Researcher: The target is a DUF2795 domain-containing protein from Haloferacales.

Target sequence: MSERVKLSRVESTFERLDYPVTRDDAAAEFADVTLLLANGEANLGELVSELGSDAFHGPDELFDELQNVLPVEAVGEPGQSDGDA

Starting nanobody sequence: EVQLVESGGGLVQPGGSLRLSCAASGFTFRLKFMSWVRQAPGKGLEWIGRISSVGDTYYNPSLKSLVTISRDNSKNTLYLQMNSLRAEDTATYYCARHAPIVTGGNLDDLDYWGQGTTVTVSS

Predicted starting complex, target first:
């Protein structure tokens, strides 16, 4: 079964990596993980593979970079997609 | 460089079946959601369906009984099986790659398109 992770749980999911970690190694770890977003879904490995930094030093850094590439309608607590989404 | 190359199109008789293939290169195919789209002559684009990176499929309800989408990540290939074809299924069929976030059957989520392969359903 493929793993499905809500955005609210993704930072804790990132804790399973050994830091520091390269972008490519992080992306490979999550290639079978579906990220659940307020407005849809994505492959978590794909999103990580497209981040700007070559490497990450902790789960908080990786999560901050992930959030920076998500559109506003994808981000938020459950039910936090503002009504237009 | 990103490439999507459709094949398998051609002339088929009404009631026939056809399997289209889409060979992908230049990107990590197994991570991408993929869609099939068609365009009948003189008509707009019609989304057929999509398949997630892990194989979950979603179909246009009007076409669900006619089509099956599958993928083989080891061969970087997307497939469209079509059955019980009618003249109205005559179209150019496009393989398309989704942007990273997939919000449904929205054609605006598609960031790269192949050239298409033409299917003609005629006696």

Modeller: All the structures and binding effects here are predicted by computation, not measured.

Researcher: Would you expect P100R with V102F, both in CDR3, to help this binder engage the target?

Modeller: No, they are predicted to hinder engagement severely. In the starting design, P100 rests against target E46, and V102 forms a backbone-to-backbone hydrogen bond with target E41. The mutant has no reliable pose to explain the loss, and the starting design remains our template.

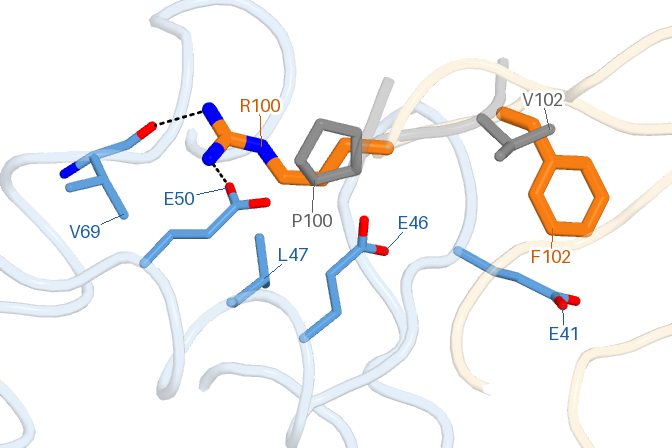
P100R and V102F near target E41, E46, L47 and E50, with old side chains gray, new ones orange and target residues blue. Each close-up shows one of several predicted models, with close polar atoms joined by dashes; the discussion ignores those that don't recur across predictions.

Researcher: Predict the consequence of V54T in CDR2, together with P100I, for target engagement.

Modeller: Probably stronger engagement. T54 keeps valine's contact with target S2, adds a hydrogen bond to it and reaches target D32. I100 extends from target E46 to the hydrophobic L47. Either replacement could account for the gain, which comes although binder K32 loses its salt bridge to target E50. This mutant becomes the template.

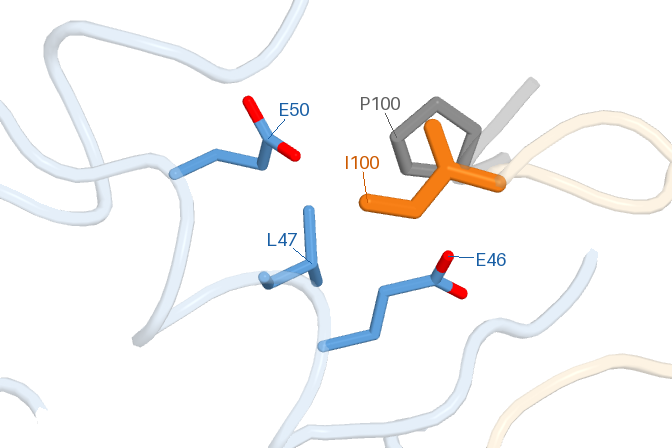
P100I beside target E46, L47 and E50.

Researcher: In which direction do Y58F in CDR2 and I101W in CDR3 push binding?

Modeller: Downward, by prediction, so neither is kept. Without its hydroxyl, residue 58 loses a hydrogen bond to target R4. W101 retains isoleucine's contacts with target L37 and P71 and adds A42, L47 and L70. The lost bond may outweigh the extra packing, or tryptophan may fit poorly.

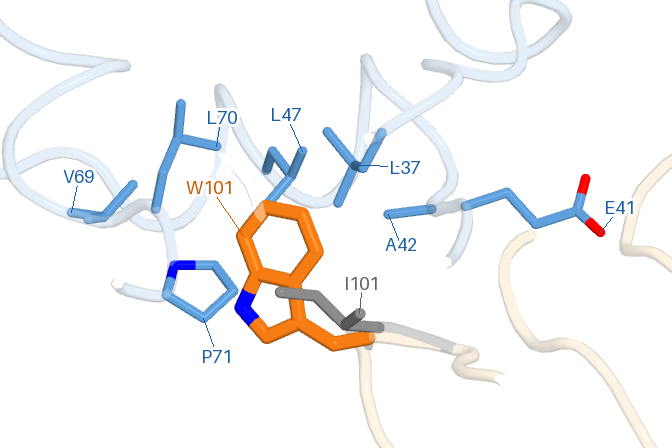
I101W among target L37, A42, L47, L70 and P71.

Researcher: Can you tell me whether I100L with V102Y improves or worsens binding?

Modeller: The pair greatly worsens predicted binding. The template has I100 against target E46 and L47 and V102 bonded to target E41, whereas the mutant cannot be placed with confidence. Neither replacement can be singled out, and both are dropped.

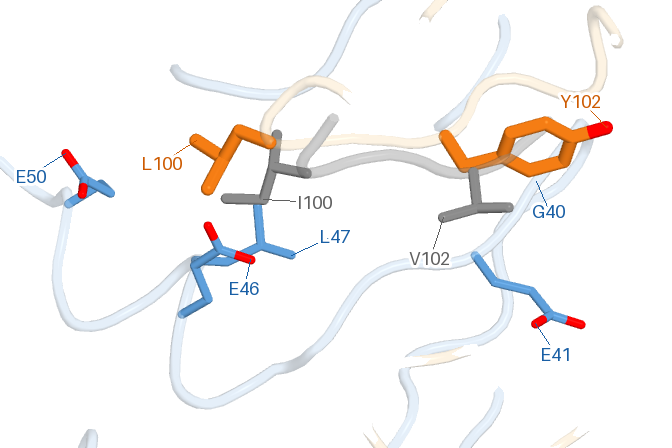
I100L and V102Y near target E41, E46 and L47.

Researcher: How does V102I alone alter the way the binder recognises the target?

Modeller: Modelled recognition worsens sharply, so valine stays. I102 keeps the backbone bond to target E41 and now packs against that residue, while binder T54 loses its hydrogen bond to target S2. Perhaps the larger side chain shifts the binder, but the contacts hardly explain so large a drop.

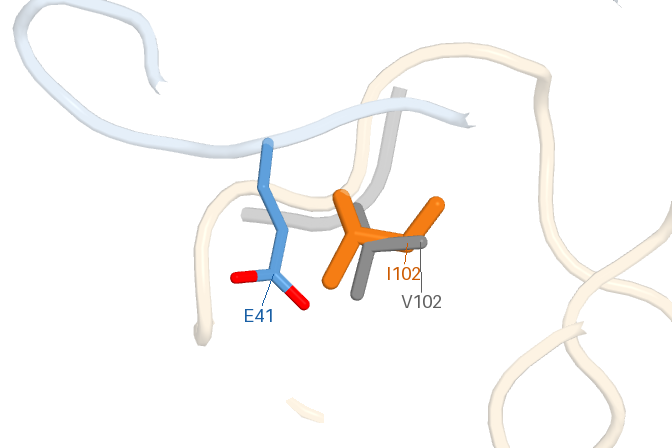
V102I beside target E41.

Researcher: Would you expect I100T with V102N to help engagement?

Modeller: No, I expect them to hinder it greatly. T100 still touches target E46 and L47 and adds hydrogen bonds to E46 and E50, while N102 keeps the backbone bond to target E41. Polar groups must shed water to enter an interface, and the new bonds may not repay that cost. The template stands.

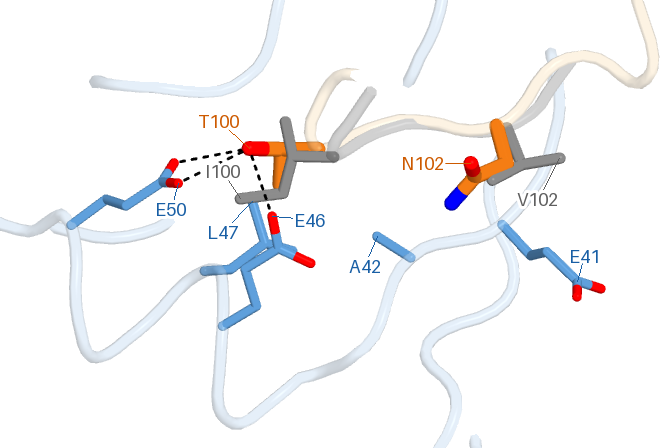
I100T and V102N with target E41, E46, L47 and E50.

Researcher: Predict the consequence of L31Y, in CDR1, for engagement.

Modeller: Probably stronger engagement. Leucine lies against target A31, N43 and E46. Tyrosine keeps those contacts and adds G45, in a target helix. Glycine has no side chain, so it plausibly leaves a surface that a flat ring can cover. Y31 joins the template.

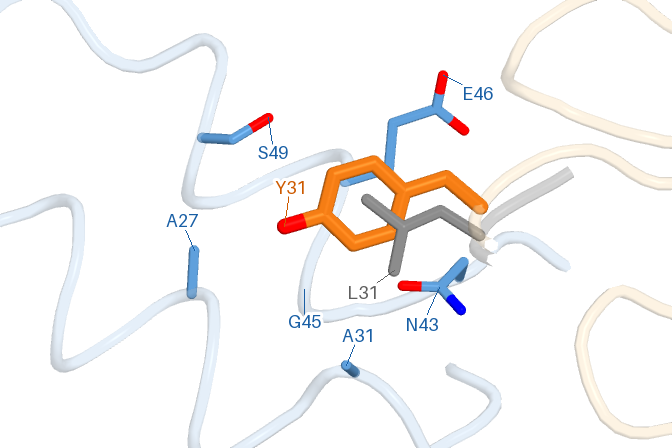
L31Y with target A31, N43, G45 and E46.

Researcher: In which direction do F33Y in CDR1 and N106D in CDR3 push binding?

Modeller: Upward, according to the prediction. F33 packs against target E41 and A42; Y33 gives up A42 but gains a hydrogen bond to E41. Residue 106 makes no lasting target contact before or after. The new bond is a tempting explanation, though neither replacement is tested alone. Both enter the template.

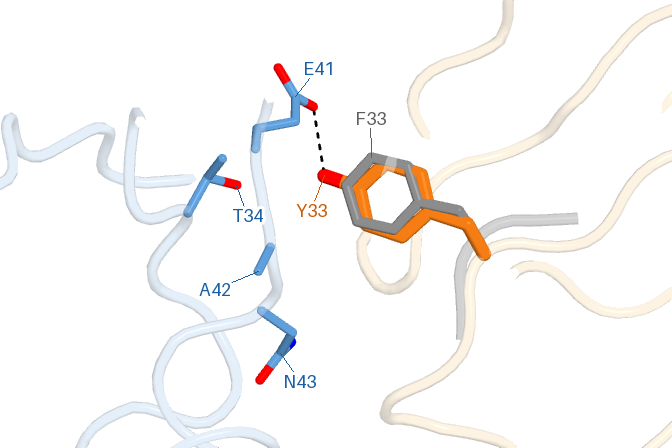
F33Y beside target E41 and A42.

Researcher: Can you tell me whether Y31P with K32R, both in CDR1, improves or worsens binding?

Modeller: It worsens computed binding by a wide margin. Y31 now covers target A31, G45, E46 and S49, whereas proline reaches only N43 and E46. R32 preserves lysine's salt bridge to target E46. Elsewhere, binder R30 gains a salt bridge to target D32, and binder T54 loses contact with that residue. Removing the ring may be the main cost. The template is unchanged.

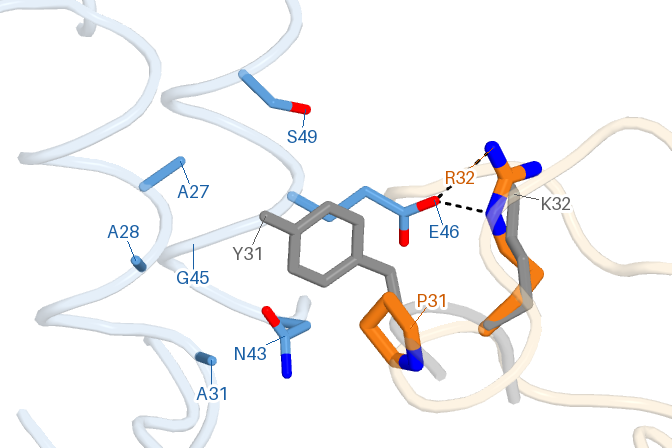
Y31P and K32R near target A31, N43, G45, E46 and S49.

Researcher: How do R30L in CDR1 and I101L alter recognition?

Modeller: Recognition is predicted to worsen, so neither carries forward. Residue 30 only grazes the target, at A28 and A31 before and at A31 and N43 after. L101 keeps target P71 but loses L37, which suggests that isoleucine's branching suits this hydrophobic patch better.

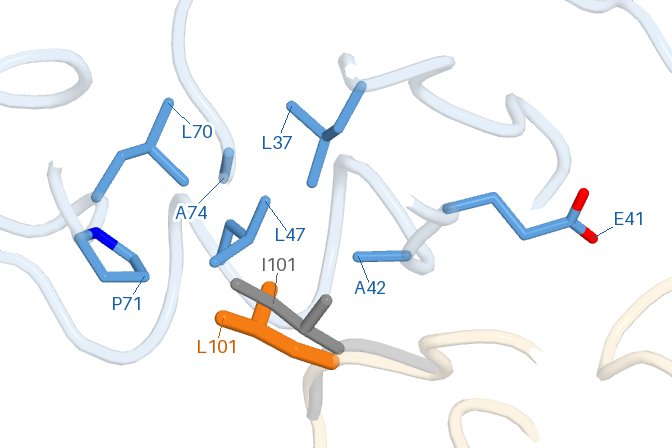
I101L near target L37 and P71.

Researcher: Would you expect Y31N with V102Y to help engagement?

Modeller: No, predicted engagement is much weaker. The replacements remove the ring lying over target G45 and E46 and put a bulky one where the binder's backbone meets target E41. No dependable pose emerges, so the new contacts are unknown. We keep the template.

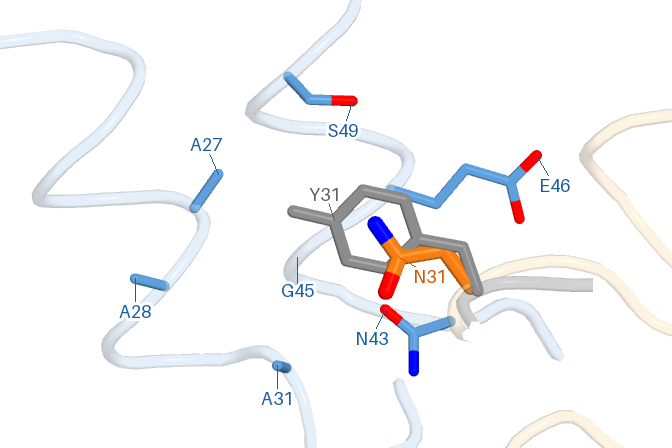
Y31N near target A31, G45, E46 and S49.

Researcher: Predict the consequence of the reversion Y31L on its own.

Modeller: Probably weaker engagement. Leucine holds on to target A31 and E46 but misses G45 and S49. This agrees with the earlier L31Y result and suggests that tyrosine's broader coverage of the helix matters. Y31 stays.

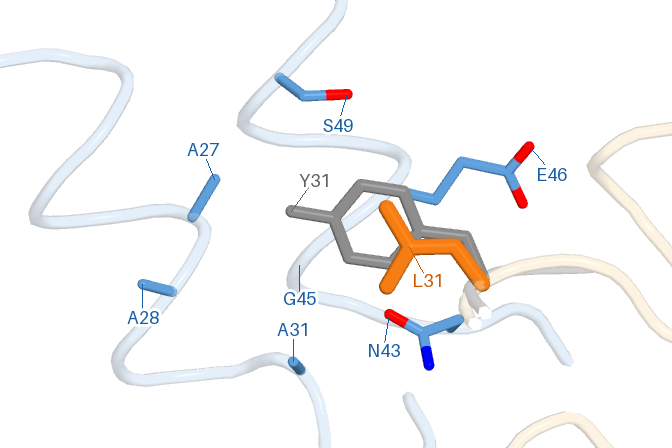
Y31L with target A31, G45, E46 and S49.

Researcher: In which direction do Y31A and K32F push binding?

Modeller: Steeply downward in the prediction, so the template holds. Alanine lacks the ring that covers the target helix, and phenylalanine cannot form lysine's salt bridge to target E46. That is chemical inference only, since the mutant's placement is uncertain.

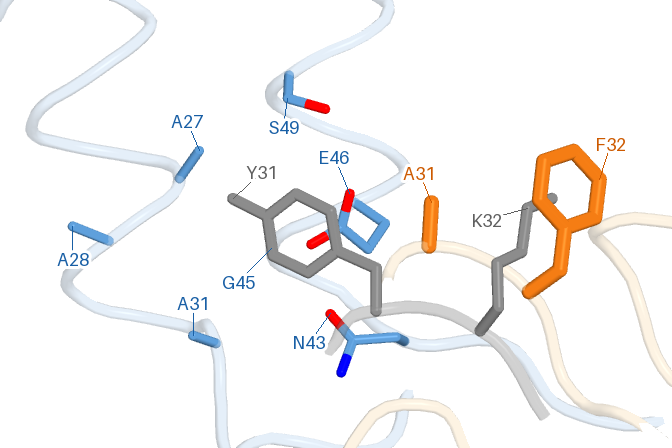
Y31A and K32F near target A31, G45, E46 and S49.

Researcher: Can you tell me whether Y33I with V102I improves or worsens binding?

Modeller: It is predicted to worsen binding greatly. I33 loses tyrosine's hydrogen bond and packing with target E41 and finds no stable partner, while binder Y31 loses target A31. I102 retains the backbone bond to E41. Since V102I is already unfavorable alone, the share due to Y33I is unclear. Neither is kept.

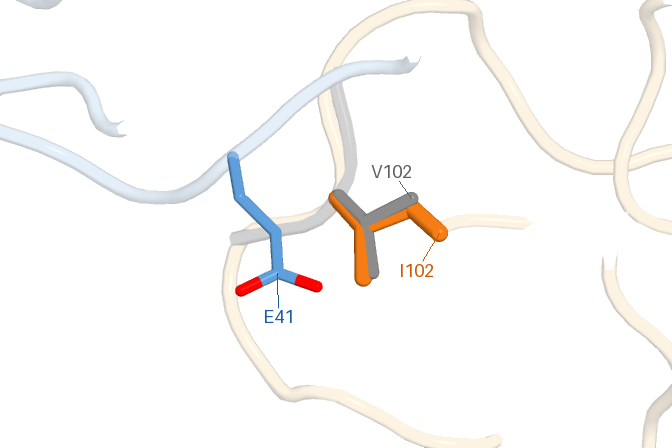
V102I next to target E41.

Researcher: How do I100V and V102I alter recognition?

Modeller: Computed recognition worsens, and the template remains. V100 touches target E46 and L47 just as isoleucine does, and the backbone bond from residue 102 to target E41 persists. These unchanged contacts don't explain the decline.

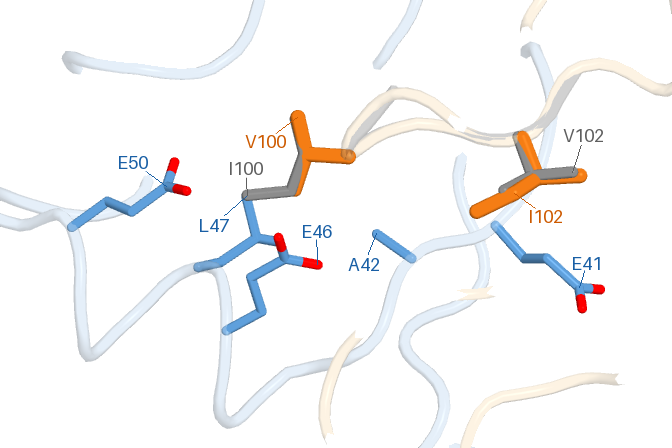
I100V and V102I with target E41, E46 and L47.

Researcher: Would you expect Y31F with T54Y to help engagement?

Modeller: No, I expect far weaker engagement. F31 keeps target A31, G45 and E46 but, lacking the hydroxyl, no longer reaches S49. Y54 stays against target S2 and trades packing with D32 for a hydrogen bond to target T34. Either change could be responsible, and both are set aside.

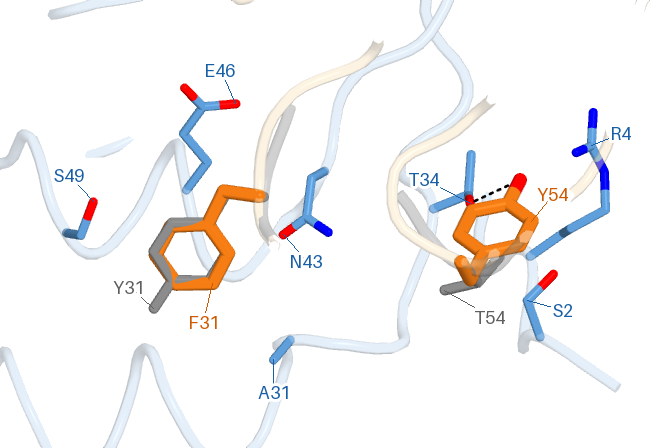
Y31F and T54Y near target S2, A31, T34, E46 and S49.

Researcher: Predict the consequence of I100L with I101L for engagement.

Modeller: Probably much weaker engagement. L100 retains target E46 and L47, while L101 again keeps target P71 and loses L37. Leucine and isoleucine are equal in size and similarly hydrophobic, so shape is the likely issue. The template stays.

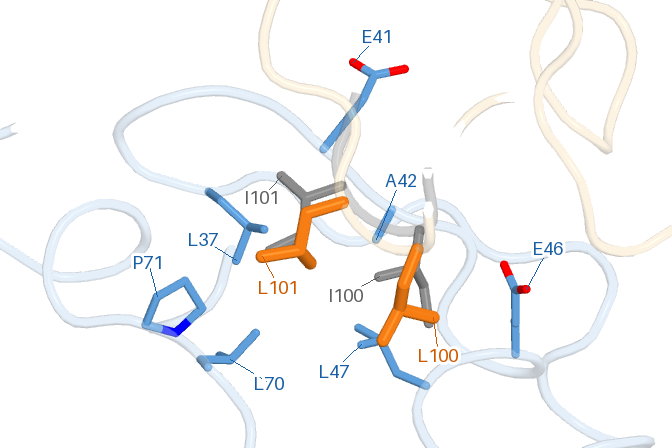
I100L and I101L among target L37, E46, L47 and P71.

Researcher: Which design comes out best overall?

Modeller: The template carrying L31Y, F33Y, V54T, P100I and N106D. It is predicted to bind far better than the starting design, and its interface is modelled with confidence.

Final sequence: EVQLVESGGGLVQPGGSLRLSCAASGFTFRYKYMSWVRQAPGKGLEWIGRISSTGDTYYNPSLKSLVTISRDNSKNTLYLQMNSLRAEDTATYYCARHAIIVTGGDLDDLDYWGQGTTVTVSS

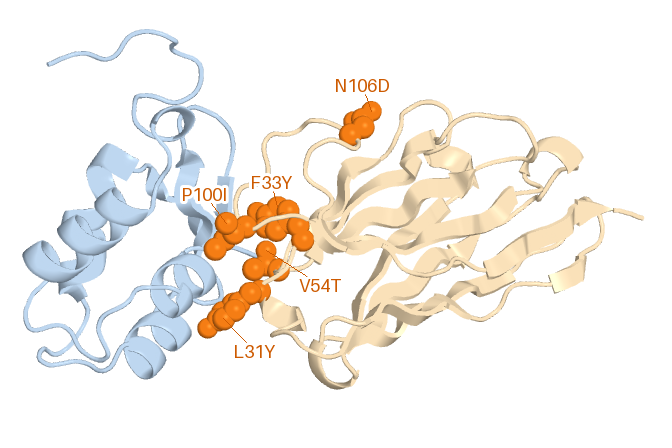
The whole final complex, with the target pale blue, the binder pale orange and side chains that differ from the start as orange spheres.

Researcher: What does this target want from a binder?

Modeller: In CDR1, the predictions favor tyrosine at 31 over target A31, G45, E46 and S49, a positive charge at 32 against target E46, and tyrosine at 33 hydrogen bonding to target E41. In CDR2 they favor small polar residues, with S53 bonding to target N43 and T54 lying against target S2 and D32.

In CDR3 they favor hydrophobic side chains branched close to the backbone: I100 on target E46 and L47, I101 on target L37 and P71, and V102 where the backbone pairs with target E41. Beside them, binder T103 touches target N39.

They argue against shrinking residue 31, swapping those isoleucines for leucine, or replacing V102, since every mutant that does so fares worse. Extra contacts from bulky or polar replacements are no guarantee of a gain. The evidence is most direct at 31 and 102, where single replacements isolate the effect; elsewhere it rests on paired changes or modelled contacts alone.